# A nanobody on SufBD, mutation by mutation

The surface this nanobody covers on a SufBD protein from Bacillota is mostly helical, with adjoining loops. It combines aliphatic side chains and a tryptophan with several arginines.

Target: MNEREELLARLTDRDAKAACAYADAVVAESQESDRYSPYLDDLTALLRHKNSLVRNRAISILAANARWDSKNRYDALMDEFLSHVTDEKPITARRCVQALWSISAAKPNLIPRIRSA

Starting nanobody: EVQLAESGGGLVEPGGSLRLSCAASGRTDRIFAIGWGRQAPGKQRELVATIIFGVYIVYVDSVKGRFTISRDNAKNTVYLQMNSLKPEDTAVYYCNAFTAVSETYLDESWGQGTQVTVSS

The predicted pose of the binder on its target:
């Protein structure tokens, strides 16, 4: 199993505790490494997952990897990301607001896009 | 550190209108997002309308086209104009704010709530 396949399998593991611990480890590693930044499109697709815990994990990892976005790829995902401020699960919605703050701090260039809506 | 005070709730017939107000005080200079949530009986509290960065507005689908959030920065007040009210809009409505504490953390504040009842 390659790294992409392992990432997606572990984030969607039926064992929610194991998946949460893995996501926390990915977030922590992302503070010092761009290792997971190649999987931006895959993580963005998980924002549409039926399971809110999977959406939460994707939100957290995307927020942590905004610091590595040297090619401004986060511009394209912002509309999708903003739609989760009203996520059906209240905890996911509030995590999305937290993540938007972190993304804006790491990528100040996104502030005008957010403000221009 | 941000205090929120709601007003404007009441009893209204279906199809009617109400305007809610939320006065914010305290450390309002750090507000990242402010808006309205609601909790209907037996349901979880949900965000209804939110202004992010003072300008970006998001609504839940069930209220789009009927509710309008706006603000008066001089008064530190946020409004929710609710038109074409339906019985399913019956809930306690709360003002909600996310205030920046650090680069990675928002503190979440809620007001005490104002009851909106839509009934014939």
């Amino acid at each position: 199993m390659n790294e992409r396949e392992e990432l997606l399998a572990r984030l969607t593991d039926r064992d929610a505790k194991a998946a949460c611990a893995y996501a926390d480890a990915v977030v922590a590693e992302s503070q010092e490494s761009d290792r997971y930044s190649p999987y931006l499109d895959d993580l963005t697709a998980l924002l549409r997952h039926k399971n809110s815990l999977v959406r939460n994990r994707a939100i957290s990892i995307l927020a942590a990897n905004a610091r590595w976005d040297s090619k401004n790829r986060y511009d394209a995902l912002m509309d999708e990301f903003l739609s989760h401020v009203t996520d059906e699960k209240p905890i996911t919605a509030r995590r999305c607001v937290q993540a938007l703050w972190s993304i804006s701090a790491a990528k100040p260039n996104l502030i005008p896009r957010i403000r221009s809506a | 550190e941000v205090q929120l005070a709601e007003s404007g709730g009441g009893l209204v017939e279906p199809g009617g209108s109400l305007r809610l107000s939320c006065a914010a005080s305290g450390r309002t200079d750090r507000i990242f997002a402010i808006g309205w949530g609601r909790q209907a009986p037996g349901k979880q509290r949900e965000l209804v309308a939110t202004i992010i960065f003072g300008v970006y507005i998001v609504y839940v689908d069930s209220v789009k086209g009927r509710f309008t959030i706006s603000r008066d920065n001089a008064k530190n007040t946020v409004y929710l104009q609710m038109n074409s009210l339906k019985p399913e809009d019956t809930a306690v409505y709360y003002c909600n704010a996310f205030t920046a504490v650090s680069e990675t953390y928002l503190d979440e504040s809620w007001g005490q709530g104002t009851q909106v009842t839509v009934s014939s």

Every structure and outcome here is a computed view of the interface, with no lab measurement behind it. Residues are numbered sequentially along each chain, without an antibody numbering scheme, and belong to the nanobody unless marked as the target's.

At the start, CDR1's F32 rests on target V97, L100 and W101. CDR2 spans the target's L82, V85, T86 and I111, while CDR3 runs along its R94, V97, Q98 and W101. Each variant is built on and compared with the reference, the best design so far.

## F53L, Y56R, F98L

The prediction for this variant is impaired binding. Originally, F53 lies against target S104, I111 and I114, Y56 against target L82 and A117, and F98 against target R94 and V97. Losing these rings may strip away packing, but the variant has no reliable pose to check.

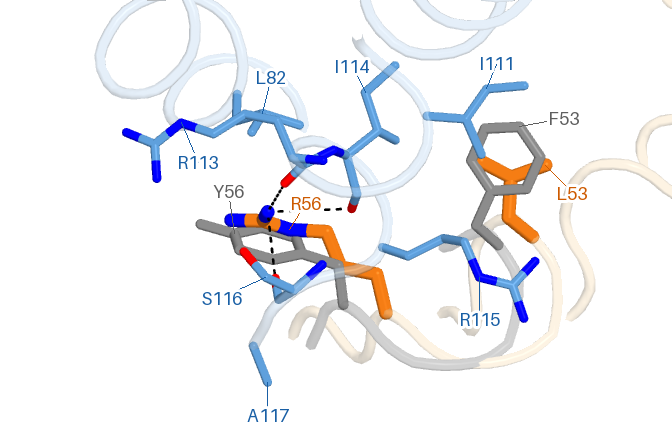
Y56R and F53L near target L82, I111 and I114, with old side chains gray, new ones orange and target residues blue. These views use one predicted model apiece and draw its polar contacts as dashes; some don't hold up in repeat predictions, and the text doesn't count them.

## F98P, E103D, L106F

Honestly, this CDR3 mutant looks like a big step backward in predicted binding. Its placement is uncertain, and the mutations can't be separated. Proline removes the ring over target V97, aspartate shortens a residue whose backbone bonds to target W101, and phenylalanine adds bulk beside target Q98.

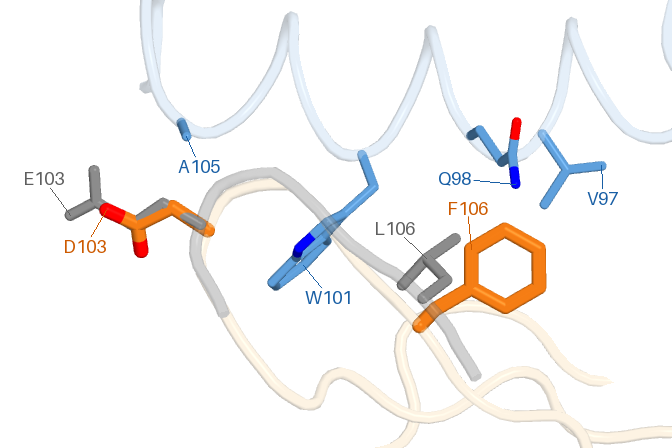
L106F and E103D with target V97, Q98 and W101.

## L106Y

The predicted call on L106Y is reduced binding. Leucine nestles among target V97, Q98 and W101, with a backbone hydrogen bond to that glutamine. Tyrosine yields no trustworthy pose, suggesting that a long, flat ring fits the spot poorly.

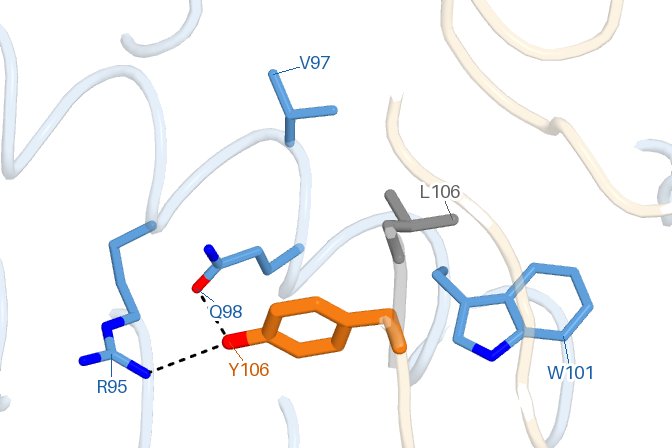
L106Y with target V97, Q98 and W101.

## F32K, F53T, V55Q

Here the modelled binding is severely impaired, with no dependable pose. Polar side chains replace F32 on target W101, F53 on target I111 and V55 along target R115. Together, they probably remove too much nonpolar cover.

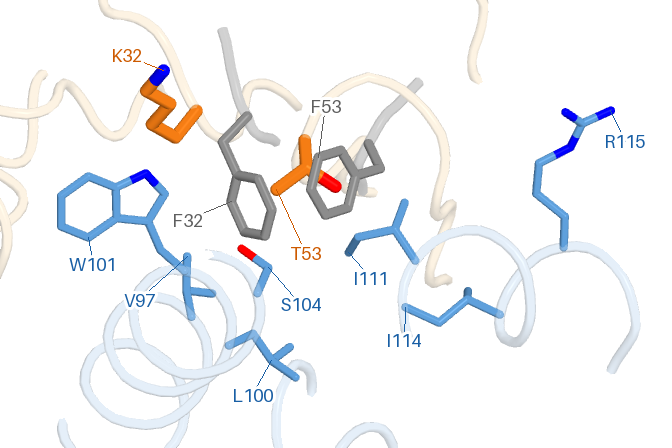
F53T and F32K with target L100, W101 and I111.

## F32L, S102K, T104D

This mutant looks like a step backward in the prediction. L32 keeps target W101 but no longer packs against target V97 or L100, though F53 picks up the latter. K102 loses serine's backbone bond to target W101, and D104 only grazes that ring. L106's bond to target Q98 also goes, so the damage may be shared.

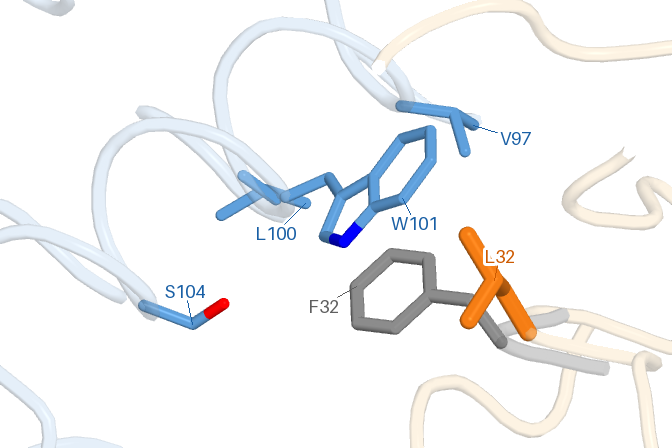
F32L with target V97, L100 and W101.

## F32H, Y56F, Y105L

The predicted call is essentially no change in binding. H32 stays on target W101 and hydrogen-bonds to the backbone of target V97, perhaps offsetting lost packing. F56 rests on target L82, I111 and P112, while position 105 remains peripheral. The reference stands.

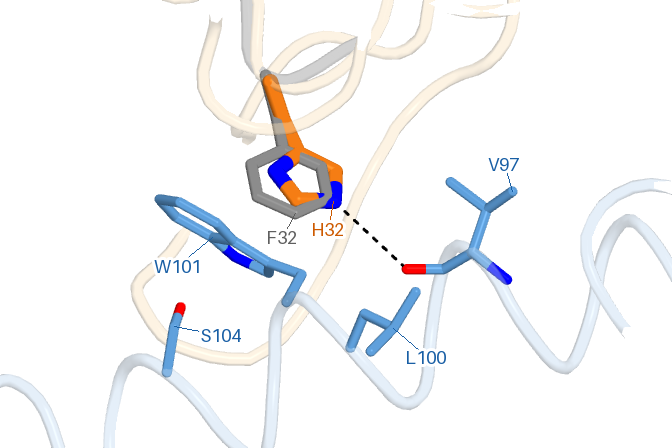
F32H with target V97, L100 and W101.

## A33L, F53M, F98Y

The prediction for this trio is improved binding. Where alanine hardly reached target V97, L33 packs against it, a plausible gain in hydrophobic burial. M53 keeps only target I111, Y98 keeps target V97, and E108 loses its salt bridge to target R94. No single mutation can claim the credit, and all three enter the new reference.

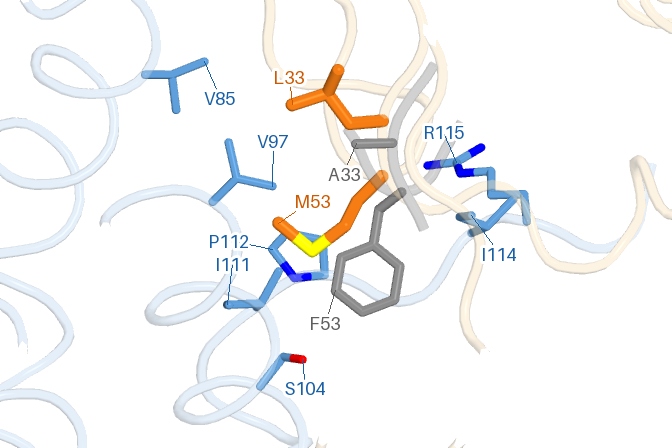
F53M and A33L with target V85, V97 and I111.

## I31T, F32Y, Y56F

Honestly, the modelled binding takes a step backward. T31 loses a faint touch on target I114, and F56 stays on target L82. Y32 gives up target V97 but hydrogen-bonds to target S104 and the backbone of target L100. Those bonds may not repay the cost of burying a hydroxyl, though the contacts don't settle it.

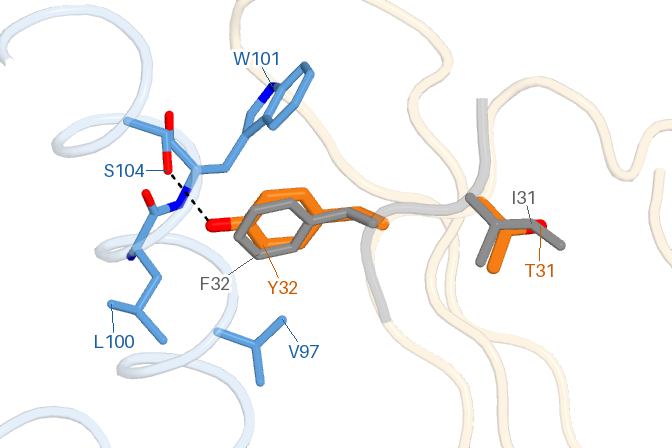
F32Y and I31T with target L100, W101 and S104.

## A100P, Y105E, E108D

The predicted call is enhanced binding. P100 packs on target W101 as alanine did, and may stiffen CDR3. E105 stays at the fringe. D108 makes a salt bridge to target R94, which the longer glutamate was only brushing, and L106 regains its packing on target Q98. The set carries forward as the reference, with individual contributions unresolved.

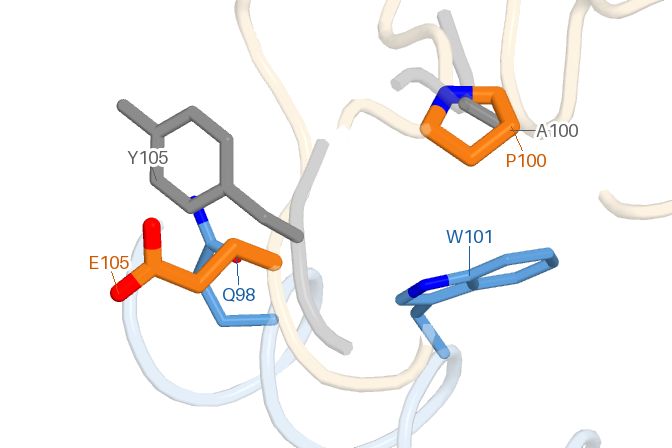
A100P and Y105E with target Q98 and W101.

## I52T

Modelled binding for I52T is about unaltered. Isoleucine packs on target V85, whereas threonine just skims target L82 and L100. That packing seems dispensable, and the reference keeps I52.

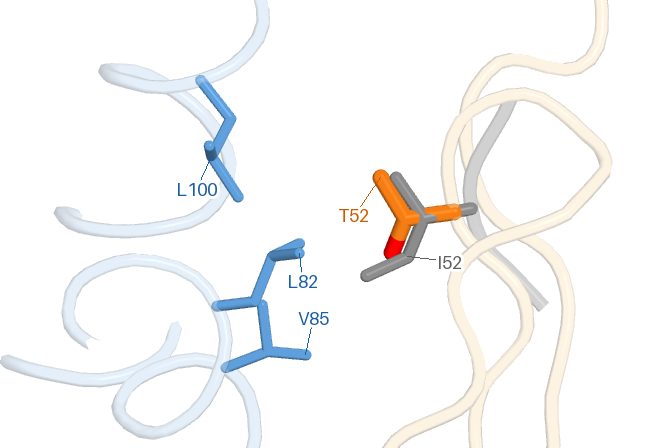
I52T with target L82, V85 and L100.

## T104Q, L106N, D108Y

This mutant looks like a step backward computationally. Q104 makes no lasting contact, N106 leaves leucine's site among target V97, Q98 and W101, and Y108 cannot form the salt bridge to target R94. Framework contacts from Q44 to target P90 and V60 to target T86 also vanish, suggesting a wider shift.

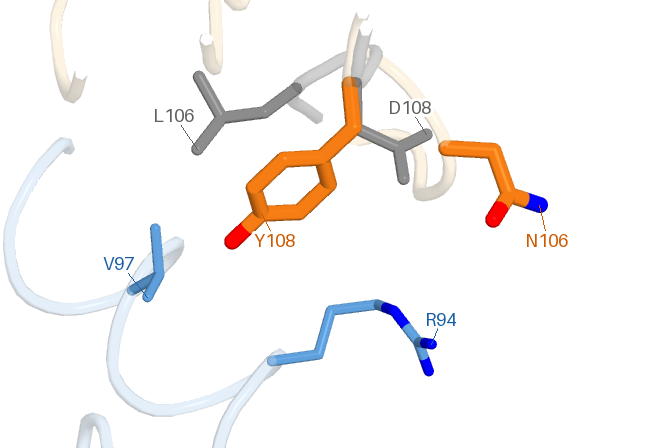
L106N and D108Y with target R94 and V97, the old binder laid onto the new pose.

## L106T

The predicted call is sharply reduced binding. Threonine holds none of leucine's contacts, and S102 and E103 both lose their backbone bonds to target W101. A new hydrogen bond from N96 to target R94 doesn't make up for it. With tyrosine also faring worse, leucine's particular size and nonpolar shape appear to seat this loop.

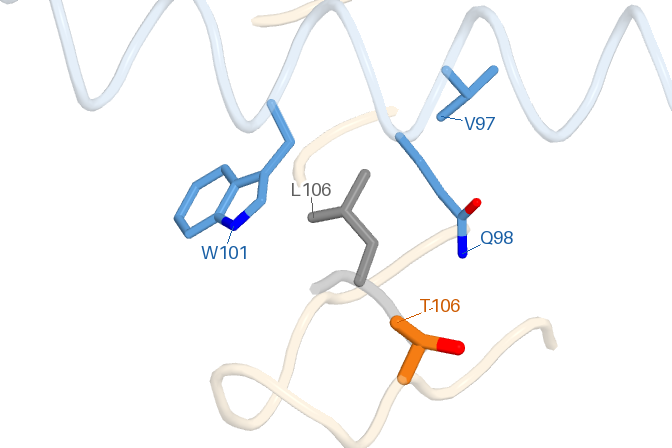
L106T with target V97, Q98 and W101.

## Y56F, Y98I, L106N

The prediction is badly impaired binding, with no convincing pose. F56 drops a hydroxyl near target L82 and P112, I98 removes the ring on target V97, and N106 puts a polar amide in leucine's place. The single mutants at 106 make that last change a likely contributor.

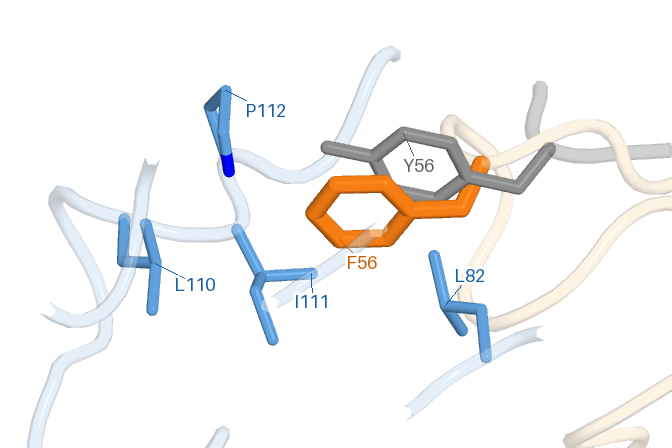
Y56F with target L82, I111 and P112.

## Y56S

Honestly, Y56S looks like a big improvement in predicted binding. Tyrosine packs on target L82 and P112, while serine scarcely reaches the leucine. Yet V55 now packs against target L82 and I111, and F32 also reaches that isoleucine, although I52 lets go of target V85. The ring may have kept its neighbors from settling in, and the earlier phenylalanine and arginine substitutions would have left that spot bulky. This becomes the reference.

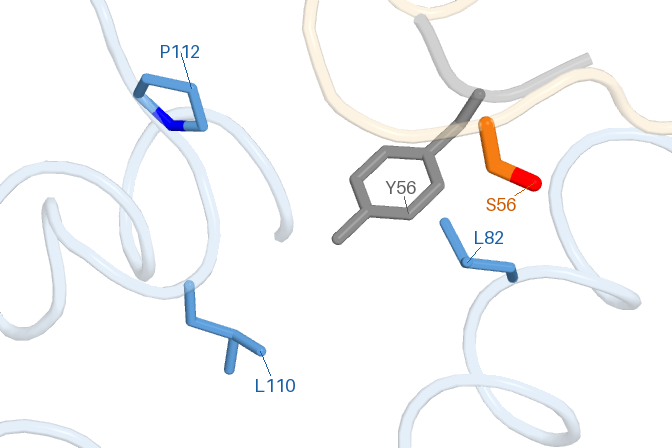
Y56S with target L82, L110 and P112.

## Y59L, P100D, D108E

The predicted call is greatly reduced binding, and the pose is unresolved. Y59 had only a light touch on target T86. D100 brings a charge to the spot where proline meets target W101, and E108 lengthens the partner of target R94. Either could disturb CDR3, though glutamate did pair with that arginine at the start.

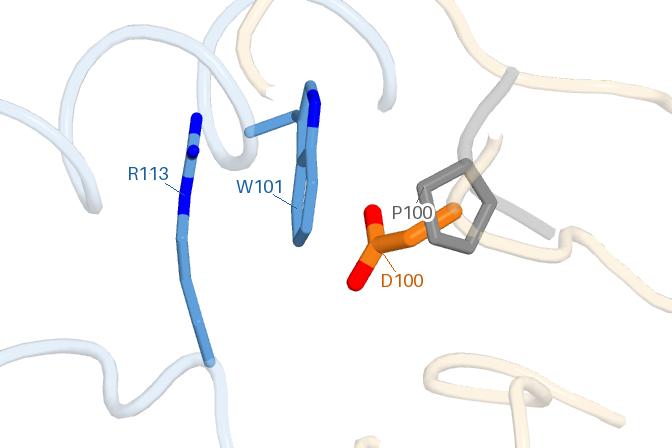
P100D with target W101 and R113, the variant laid onto the earlier design's pose.

## V55K

Modelled binding for V55K is impaired. Valine covers target L82 and I111, while lysine merely grazes target P112. M53 gains packing on target I111 and S56 bonds to the backbone of target I114, but E103 loses its salt bridge and backbone bond to target R113. A long, charged side chain seems ill-suited to this hydrophobic patch.

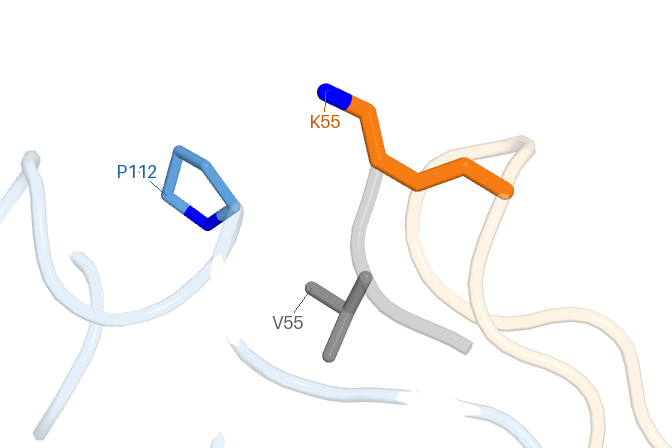
V55K with target P112, the old binder laid onto the new pose.

## I52H, Y59M, Y98D

This mutant looks like a major step backward in the prediction, and it can't be placed with confidence. I52 and Y59 were only lightly engaged, near target V85 and T86. That casts suspicion on D98, which replaces the ring on target V97 with a charge, though it isn't tested alone.

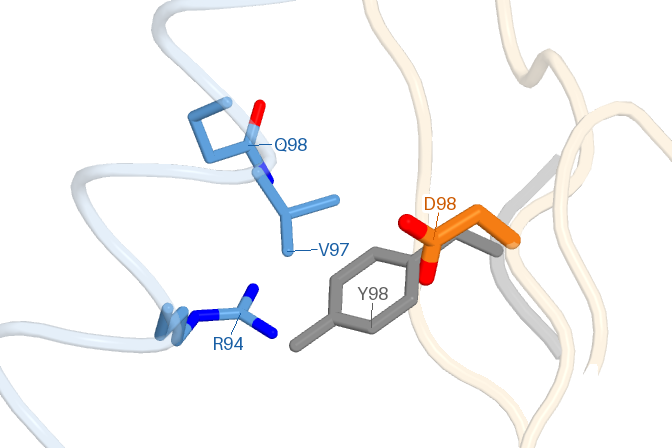
Y98D with target R94, V97 and Q98, the variant laid onto the earlier design's pose.

## The resulting design

The best design is the Y56S variant, carrying A33L, F53M, Y56S, F98Y, A100P, Y105E and E108D. Its interface is confidently modelled, and it is predicted to bind far better than the start.

Sequence: EVQLAESGGGLVEPGGSLRLSCAASGRTDRIFLIGWGRQAPGKQRELVATIIMGVSIVYVDSVKGRFTISRDNAKNTVYLQMNSLKPEDTAVYYCNAYTPVSETELDDSWGQGTQVTVSS

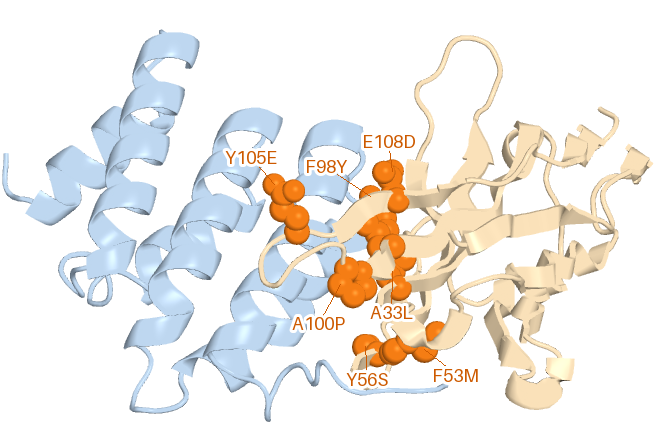
The final complex, with the target pale blue, the nanobody pale orange and side chains that differ from the start as orange spheres.

## What this target wants

The predictions favor nonpolar cover over the target's V97, L100 and W101, supplied by F32, L33, Y98, P100 and L106. Leucine at 106 has the clearest support, since both tyrosine and threonine fall short on their own. An aromatic at 98 also looks preferable, though that evidence comes only from combined mutations.

At target L82 and I111, the predictions favor a compact hydrophobe at 55 beside a small residue at 56. Framework Q44 and V60 extend the footprint to target P90 and T86. Polar contacts complete it: D108 and E103 pair with target R94 and R113, and the CDR3 backbone bonds to target Q98 and W101.

The modelled results argue against bulk at 56, lysine at 55, and polar or charged replacements in the hydrophobic center, although histidine at 32 is tolerated in one combination. They also show that a side chain can touch the target and still be worth trimming.